User: The target is a helix-turn-helix transcriptional regulator from Paracoccaceae.

Target sequence: MSQKTSELFASMGARLAITRNEIGLSQAGMAEALGVSHRAYHSYEKGQRGLPVETLVALHDRFQVDLMWILLGNRSARVEHDLKALEEFEVALDTYLAKQGIKLKTEKRGAIAARWYRSFLQGKPIEMDDVHTWIELLTE

Starting antibody Fv, numbered sequentially along each chain: VH: EVQLVESGAEVKKPGSSVKVSCKASGGSLGDSSITWVRQAPGQGLEWVGGFYFALRRGNYAQKFQGRVTITADESTSTAYMELTSLTSEDTAVYYCARDDFDDDTPLDPWGQGTLVTVSS VL: DIQLTQSPSSLSASVGDRVTITCQASQDTDKSLNWYQQKPGKAPNLLIYDTDKLQTGVPSRFRGSGSGTDFTFTISSLQPEDIATYYCQQNFRSPLTFGQGTRLEIK

Predicted starting complex, target first:
Amino acid sequence: MSQKTSELFASMGARLAITRNEIGLSQAGMAEALGVSHRAYHSYEKGQRGLPVETLVALHDRFQVDLMWILLGNRSARVEHDLKALEEFEVALDTYLAKQGIKLKTEKRGAIAARWYRSFLQGKPIEMDDVHTWIELLTE
Amino acid sequence: EVQLVESGAEVKKPGSSVKVSCKASGGSLGDSSITWVRQAPGQGLEWVGGFYFALRRGNYAQKFQGRVTITADESTSTAYMELTSLTSEDTAVYYCARDDFDDDTPLDPWGQGTLVTVSS
Amino acid sequence: DIQLTQSPSSLSASVGDRVTITCQASQDTDKSLNWYQQKPGKAPNLLIYDTDKLQTGVPSRFRGSGSGTDFTFTISSLQPEDIATYYCQQNFRSPLTFGQGTRLEIK
Repeated sequence: MSQKTSELFASMGARLAITRNEIGLSQAGMAEALGVSHRAYHSYEKGQRGLPVETLVALHDRFQVDLMWILLGNRSARVEHDLKALEEFEVALDTYLAKQGIKLKTEKRGAIAARWYRSFLQGKPIEMDDVHTWIELLTE
Repeated sequence: EVQLVESGAEVKKPGSSVKVSCKASGGSLGDSSITWVRQAPGQGLEWVGGFYFALRRGNYAQKFQGRVTITADESTSTAYMELTSLTSEDTAVYYCARDDFDDDTPLDPWGQGTLVTVSS
Repeated sequence: DIQLTQSPSSLSASVGDRVTITCQASQDTDKSLNWYQQKPGKAPNLLIYDTDKLQTGVPSRFRGSGSGTDFTFTISSLQPEDIATYYCQQNFRSPLTFGQGTRLEIK
């Protein structure tokens, strides 16, 4: 194994350990959650070999871990920003609906949130005035 | 160097229980397990279960679930495997083996084995 | 459970021969596949771990290779003291499992 490959696996193992501690699991607990033996998991954190693709997928599926952090060391501040922005949008939408006495069907509320989120991902979120207009068009 | 010493051979009647010990010497238990593997006469190796010291918990093969209990006494560095409701099919040599997760090598060392004979 | 199938189940060879034993897993084991030697009346002894890594003190005539589901164990030049049963063992997923064993005899 080349020196560069060893350094990559060591870095990934260290970030895996950081991520595990953030989740609040022991190495044994994480091994069980990922469906690998305890020894296999310890090997990954020690950087003795790389995580198998199936194990990386399990890590993402079970814990919503940012795999770019594990693989490349890129911790995305965008995830926290996105969650904060989504929370603020949901509060603003609920406040408007309550103030206006509007009751939306569950599927229509979901459609509004999805449309707002798509616009947010594209870097130009729909303004709340436009959201309010769309709500008025959906209600009788 | 860690060495594992198991308790002596046992002759048991069907329906009884056996408790085999495995004493570790020469090292710390740390982040490790003591695993039990059995071998019936002329047969291959079969995993029974293990005790994980970091979790203070046993884990067992489904075949033995409900009949086997693996425990440990950290103060004496001794693990115990108890198997209940014995039948002649449980006649085997029972090995313990250690897996030190901080070490590169798995299931090393092994105990010398404990012969358990179940006969009427 | 991951089942391990060794081939052949037994073989006879002469001193100096190259001996090859294969181990096929029913599911991916990554590289978490080990090889043990067991001499009559004794506990198994670790020879090779993590597919191809030689345990300290094991002669270099022993080698392992493979990945995933297909693994090979080789003795490059058989010696009289190599009479034993050889087992593969996976520790990628619980429960840990062993191959059925390969009995090696000297002709």

Advisor: All structures and binding effects here are computed estimates, and none has been tested by experiment.

User: What happens with heavy D31N and light F92Y? Heavy D31 hydrogen-bonds to target H42, while light F92, in CDR-L3, rests against target V36 and P52 and pairs backbones with target S37.

Advisor: The pair is predicted to be harmful, so the starting design remains the incumbent. The mutant has no reliable modelled placement, which leaves the cause unclear.

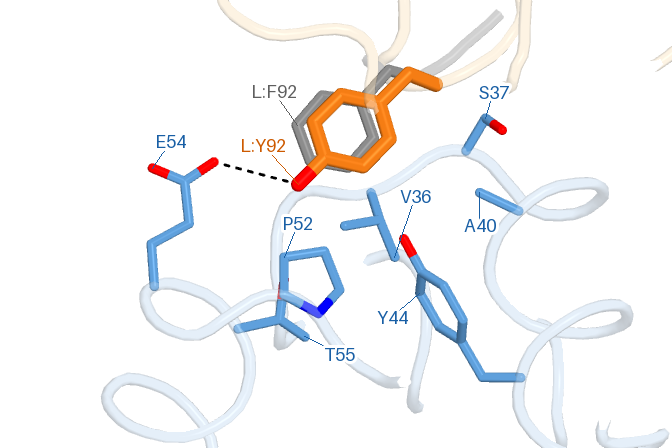
Light F92Y near target V36, S37, P52 and E54, with the old side chain gray, the new one orange and target residues blue. Here and below, any dashes link polar atoms that lie close in one sampled model; the discussion ignores those that don't recur across predictions.

User: And heavy D102S with light S32H? The heavy D102 backbone hydrogen-bonds to target K46, and light S32 to target R49.

Advisor: Predicted binding is reduced, and neither is kept. The binding position is again uncertain. Histidine may be too bulky beside target R49, but the two effects cannot be separated.

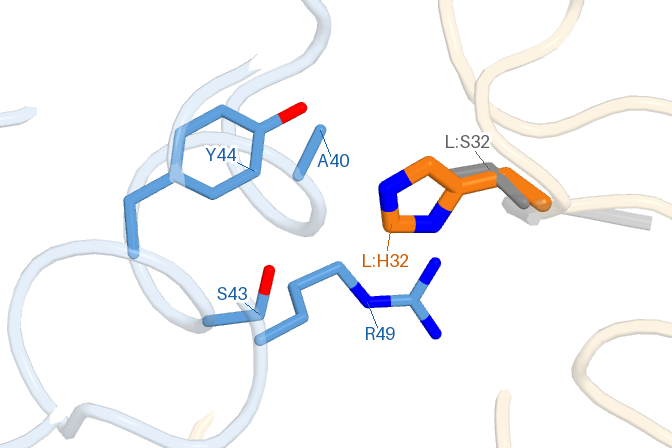
Light S32H near target A40, Y44 and R49.

User: Suppose heavy D31N and light F92Y return alongside heavy L55D and light S94L. Heavy L55 lies against target A28 and H38; light S94 has no consistent contact.

Advisor: This combination is expected to enhance affinity and becomes the incumbent. Heavy D55 hydrogen-bonds to target S26, light L94 leans on target S37, and light Y92 adds a hydrogen bond to target E54 while keeping the phenylalanine's contacts. Heavy N31 lets go of target H42. Since the returning pair fares poorly alone, the gain probably depends on one or both newcomers.

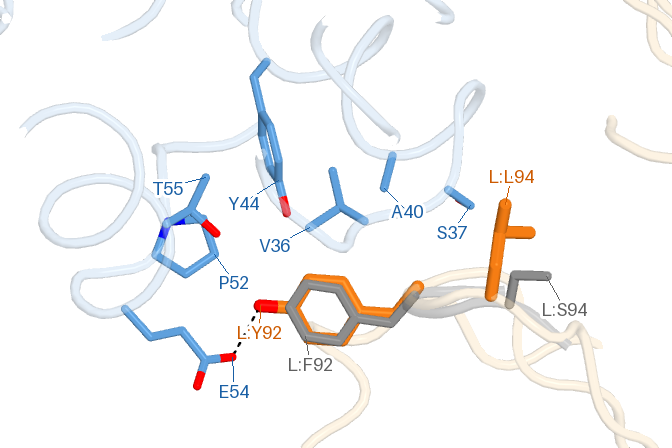
Light F92Y and S94L near target V36, S37, P52 and E54.

User: What about light D50E and Y92L? Light D50 forms a salt bridge with target R49, and light Y92 has the contacts just described.

Advisor: Predicted binding is essentially unchanged, so the incumbent stays. Light E50 only grazes target R49, and light L92 retains just the backbone bond to target S37. That bond needs no particular side chain, which may explain the tolerance.

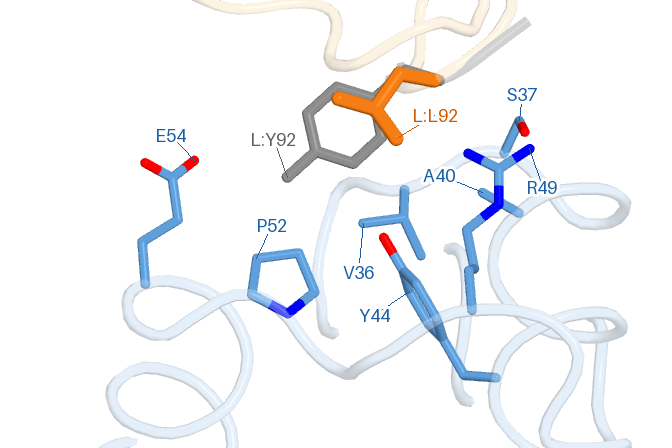
Light Y92L near target V36, S37, P52 and E54.

User: Heavy Y52, in CDR-H2, sits against target A28 and H38. How does Y52V fare?

Advisor: It is predicted to be harmless, though not adopted. Valine still reaches target H38, and heavy D55 takes up the contact with target A28, so a smaller hydrophobic group seems sufficient.

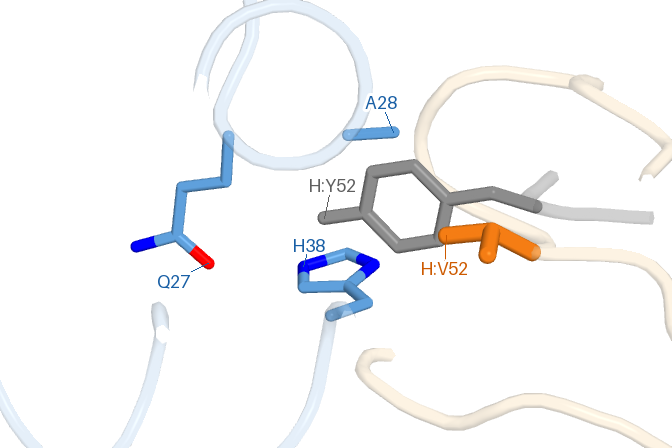
Heavy Y52V near target Q27, A28 and H38.

User: And light L96M, where the leucine just brushes target S37?

Advisor: The modelled interaction stays about the same, and leucine remains. Methionine finds no lasting contact, suggesting that this position contributes little directly.

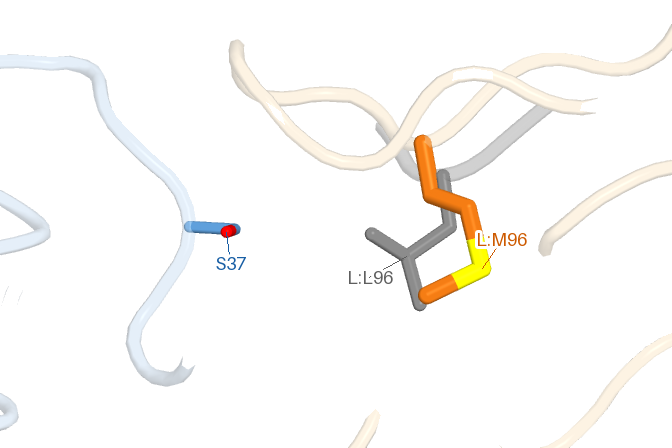
Light L96M near target S37.

User: Consider heavy D55E with light Y92N and L94Y. The old residues touch target S26, target V36, S37, P52 and E54, and target S37, respectively.

Advisor: The set is predicted to be tolerated, without displacing the incumbent. Heavy E55 still hydrogen-bonds to target S26, and light N92 keeps only its backbone bond. Light Y94 rests on target S37 and adds a hydrogen bond to the target H38 backbone, perhaps offsetting the lost contacts.

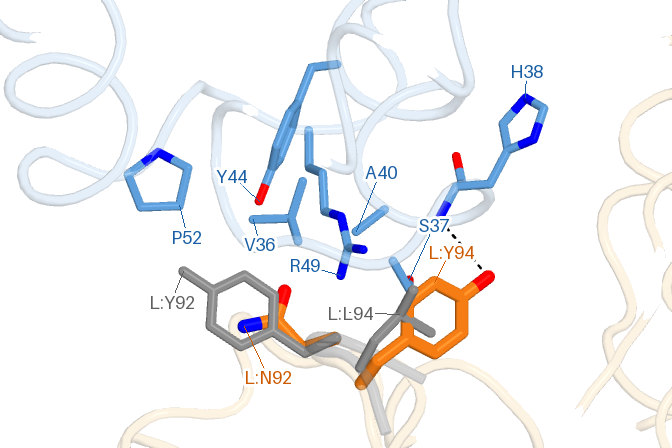
Light Y92N and L94Y near target V36, S37, H38 and P52.

User: What of heavy D99S with light D30I, S32A and R93L? Heavy D99, light D30 and light R93 form salt bridges with target R39, R49 and E54, respectively. Light D30 also touches target Y44 and P52, light S32 bonds to target R49, and light R93 to the target G35 backbone.

Advisor: This mutant is predicted to be severely damaging and is dropped. No dependable bound arrangement emerges. Stripping so many charged and polar partners at once is a plausible cause, but no single replacement can be blamed.

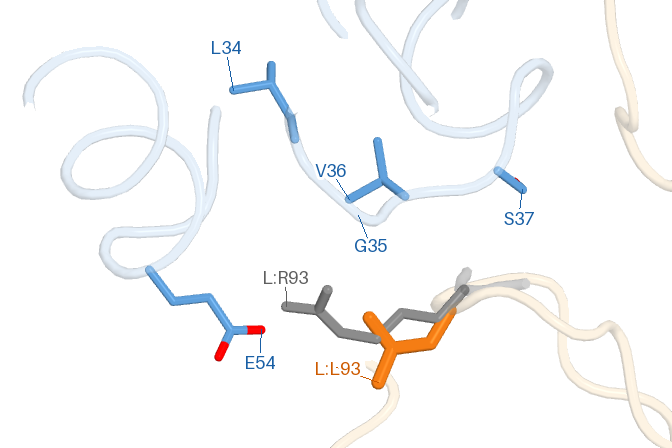
Light R93L, laid onto the earlier design's pose, near target G35, V36 and E54.

User: How about heavy T105I and light N91D? Heavy T105, in CDR-H3, skims target R39. Light N91 lies against that arginine and hydrogen-bonds to target S37.

Advisor: Predicted binding is improved, and both enter the incumbent. Light D91 gains a salt bridge with target R39 and keeps its backbone bond to target S37, while the heavy I105 backbone bonds to target R39. Another carboxylate beside the positive arginine is an attractive explanation, although it is not tested alone.

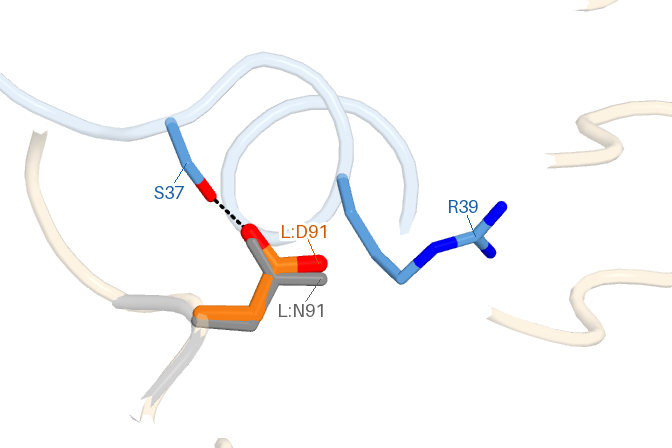
Light N91D near target S37 and R39.

User: Light T29, in CDR-L1, has no steady contact with the target. What does T29V do?

Advisor: Predicted binding is about unchanged, and threonine stays. The similarly sized valine also makes no regular contact, so the hydroxyl appears dispensable.

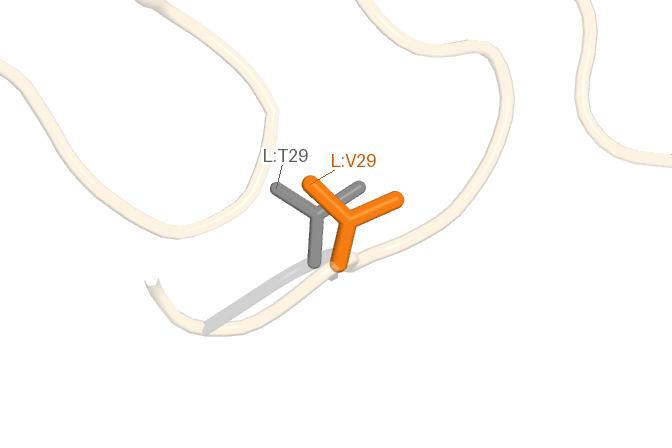
Light T29V, with no target residue close enough to be drawn.

User: And light D30L, Y49R and Q55H? Light D30 hydrogen-bonds to target Y44 and forms a salt bridge with target R49. Neither framework Y49 nor CDR-L2 Q55 engages the target consistently.

Advisor: The modelled interaction gets stronger, making this the incumbent. Light L30 settles against target P52, whose nonpolar ring suits leucine. Heavy D104 switches from target K46 and Q48 to a salt bridge with target R49, possibly compensating for the lost aspartate, and heavy D102 bonds to target H42. The other two replacements make no steady contact, but indirect contributions remain possible.

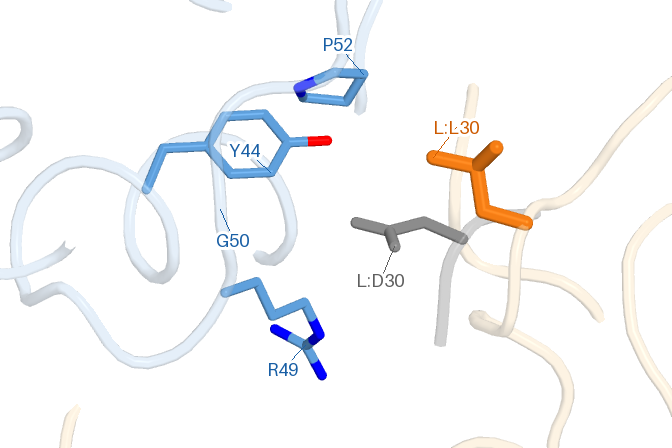
Light D30L near target Y44, R49 and P52.

User: Light S32 now only grazes target R49. What comes of S32N?

Advisor: It is predicted to be advantageous and is carried forward. Asparagine lightly touches target A40 and R49, and elsewhere heavy D55 gains a hydrogen bond to the target A28 backbone. The amide may fill the space a little better, but these faint contacts do not clearly explain the gain.

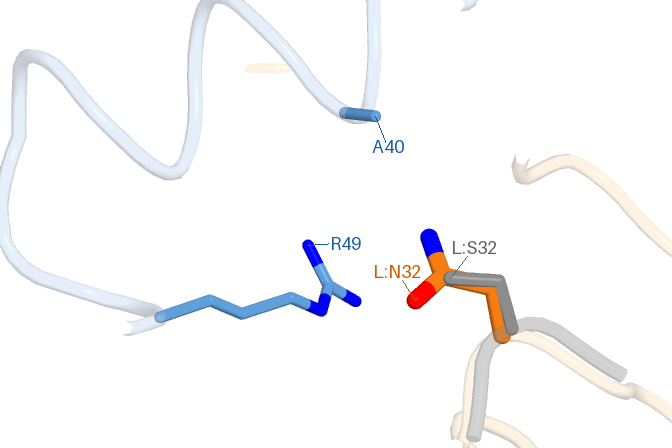
Light S32N near target A40 and R49.

User: Take heavy D102A and P106V with light Y92K and R93N. Heavy D102 bonds to target H42 and Q48, and heavy P106 rests on target R39. Light Y92 touches target V36, S37 and E54, and light R93 holds target G35 and E54.

Advisor: These are expected to reduce affinity sharply, so the incumbent stands. Heavy A102 disengages, light N93 only brushes the target, and heavy D104 loses target R49. Heavy V106 still touches target R39, and light K92 forms a salt bridge with target E54, apparently too little compensation. The lost polar contacts are likely culprits, with their individual shares unknown.

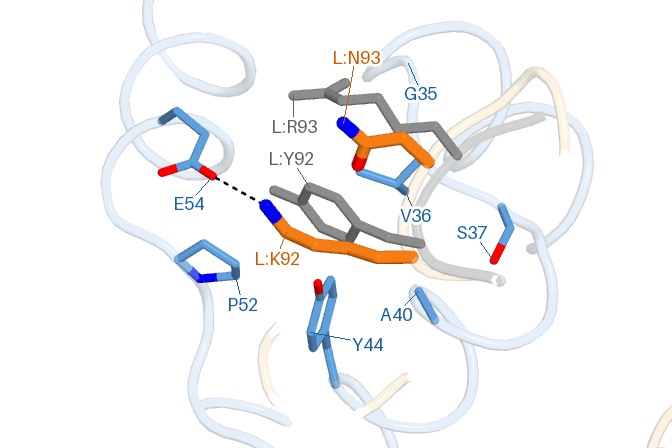
Light Y92K and R93N near target G35, V36, S37 and E54.

User: What about heavy D104H and light L30E? Heavy D104 forms salt bridges with target R39 and R49, and light L30 sits against target P52.

Advisor: The modelled interaction gets much weaker, and neither is retained. Heavy H104 merely rests on target Q48, while light E30 still touches target P52. Losing the negative charge shared by the arginines probably matters most, though the glutamate may contribute.

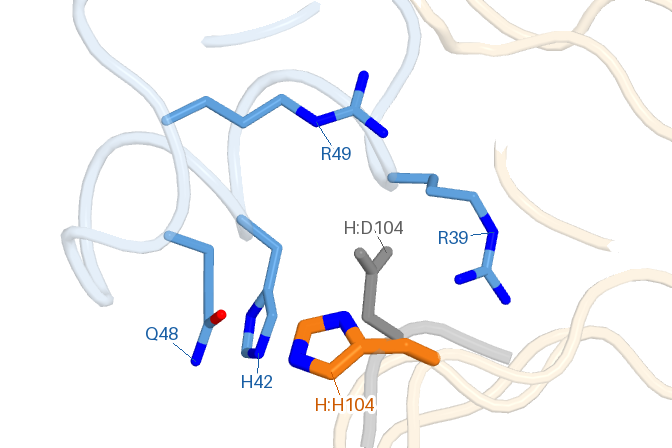
Heavy D104H near target R39, Q48 and R49.

User: And heavy F101Y with light L30T, N34R and Y92H? Heavy F101 nestles against target H38, R39 and H42. Light L30 touches target P52, light N34 has no regular partner, and light Y92 contacts target V36, S37 and E54.

Advisor: The mutant is predicted to be very harmful and is not adopted. Heavy Y101 and light T30 preserve the old packing, with the latter adding a backbone bond to target R49. Light H92 keeps only its backbone bond, and heavy D102 loses its hydrogen bonds. Light R34 puts positive charge near target R39, making repulsion a likely but unproven cause.

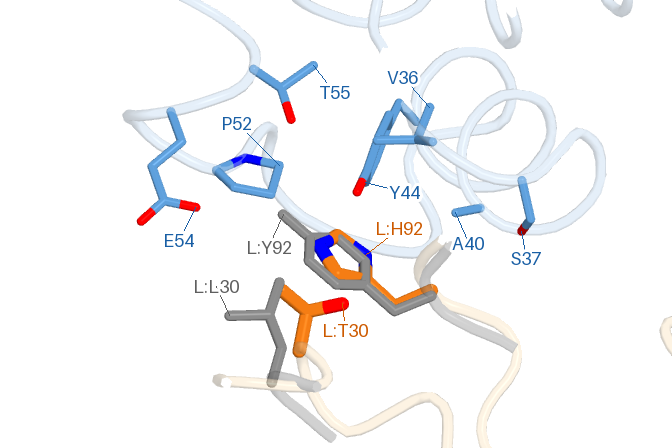
Light Y92H and L30T near target V36, S37, P52 and E54.

User: Which design is best overall?

Advisor: The incumbent carrying heavy D31N, L55D and T105I and light D30L, S32N, Y49R, Q55H, N91D, F92Y and S94L. Its predicted binding is greatly improved over the start, and its interface is modelled with confidence.

Final sequence: VH: EVQLVESGAEVKKPGSSVKVSCKASGGSLGNSSITWVRQAPGQGLEWVGGFYFADRRGNYAQKFQGRVTITADESTSTAYMELTSLTSEDTAVYYCARDDFDDDIPLDPWGQGTLVTVSS VL: DIQLTQSPSSLSASVGDRVTITCQASQDTLKNLNWYQQKPGKAPNLLIRDTDKLHTGVPSRFRGSGSGTDFTFTISSLQPEDIATYYCQQDYRLPLTFGQGTRLEIK

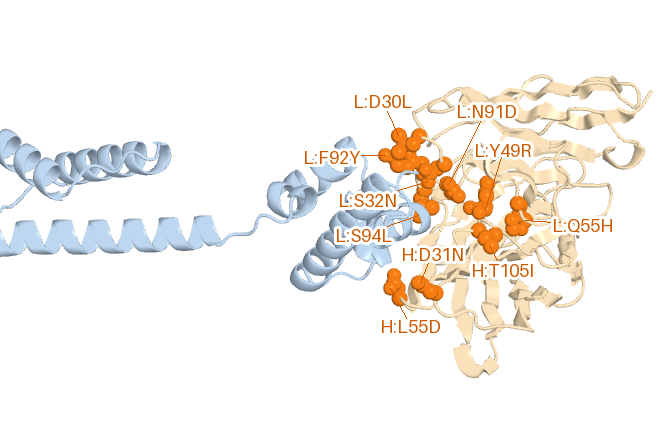
The whole final complex, with the target pale blue, the binder pale orange and side chains that differ from the start as orange spheres.

User: What does this target want from a binder?

Advisor: The predictions favor acidic side chains around its arginines: heavy D99 and light D91 at target R39, light D50 at target R49, and heavy D104 reaching both. Target E54 is met by positive light R93 and the hydroxyl of light Y92, target H42 by polar heavy D102, and target S26 and A28 by heavy D55.

Nonpolar packing comes from heavy F101 against target H38, R39 and H42, heavy P106 on target R39, and light L30 on target P52. Asparagine is favored over serine at light 32. Light 92 pairs backbones with target S37 and accepts several side chains, and heavy 52 can shrink to valine.

The predictions argue against placing positive charge near target R39 or removing the charges of heavy D99, D102 and D104 or light R93, although each warning rests on mutants with several replacements.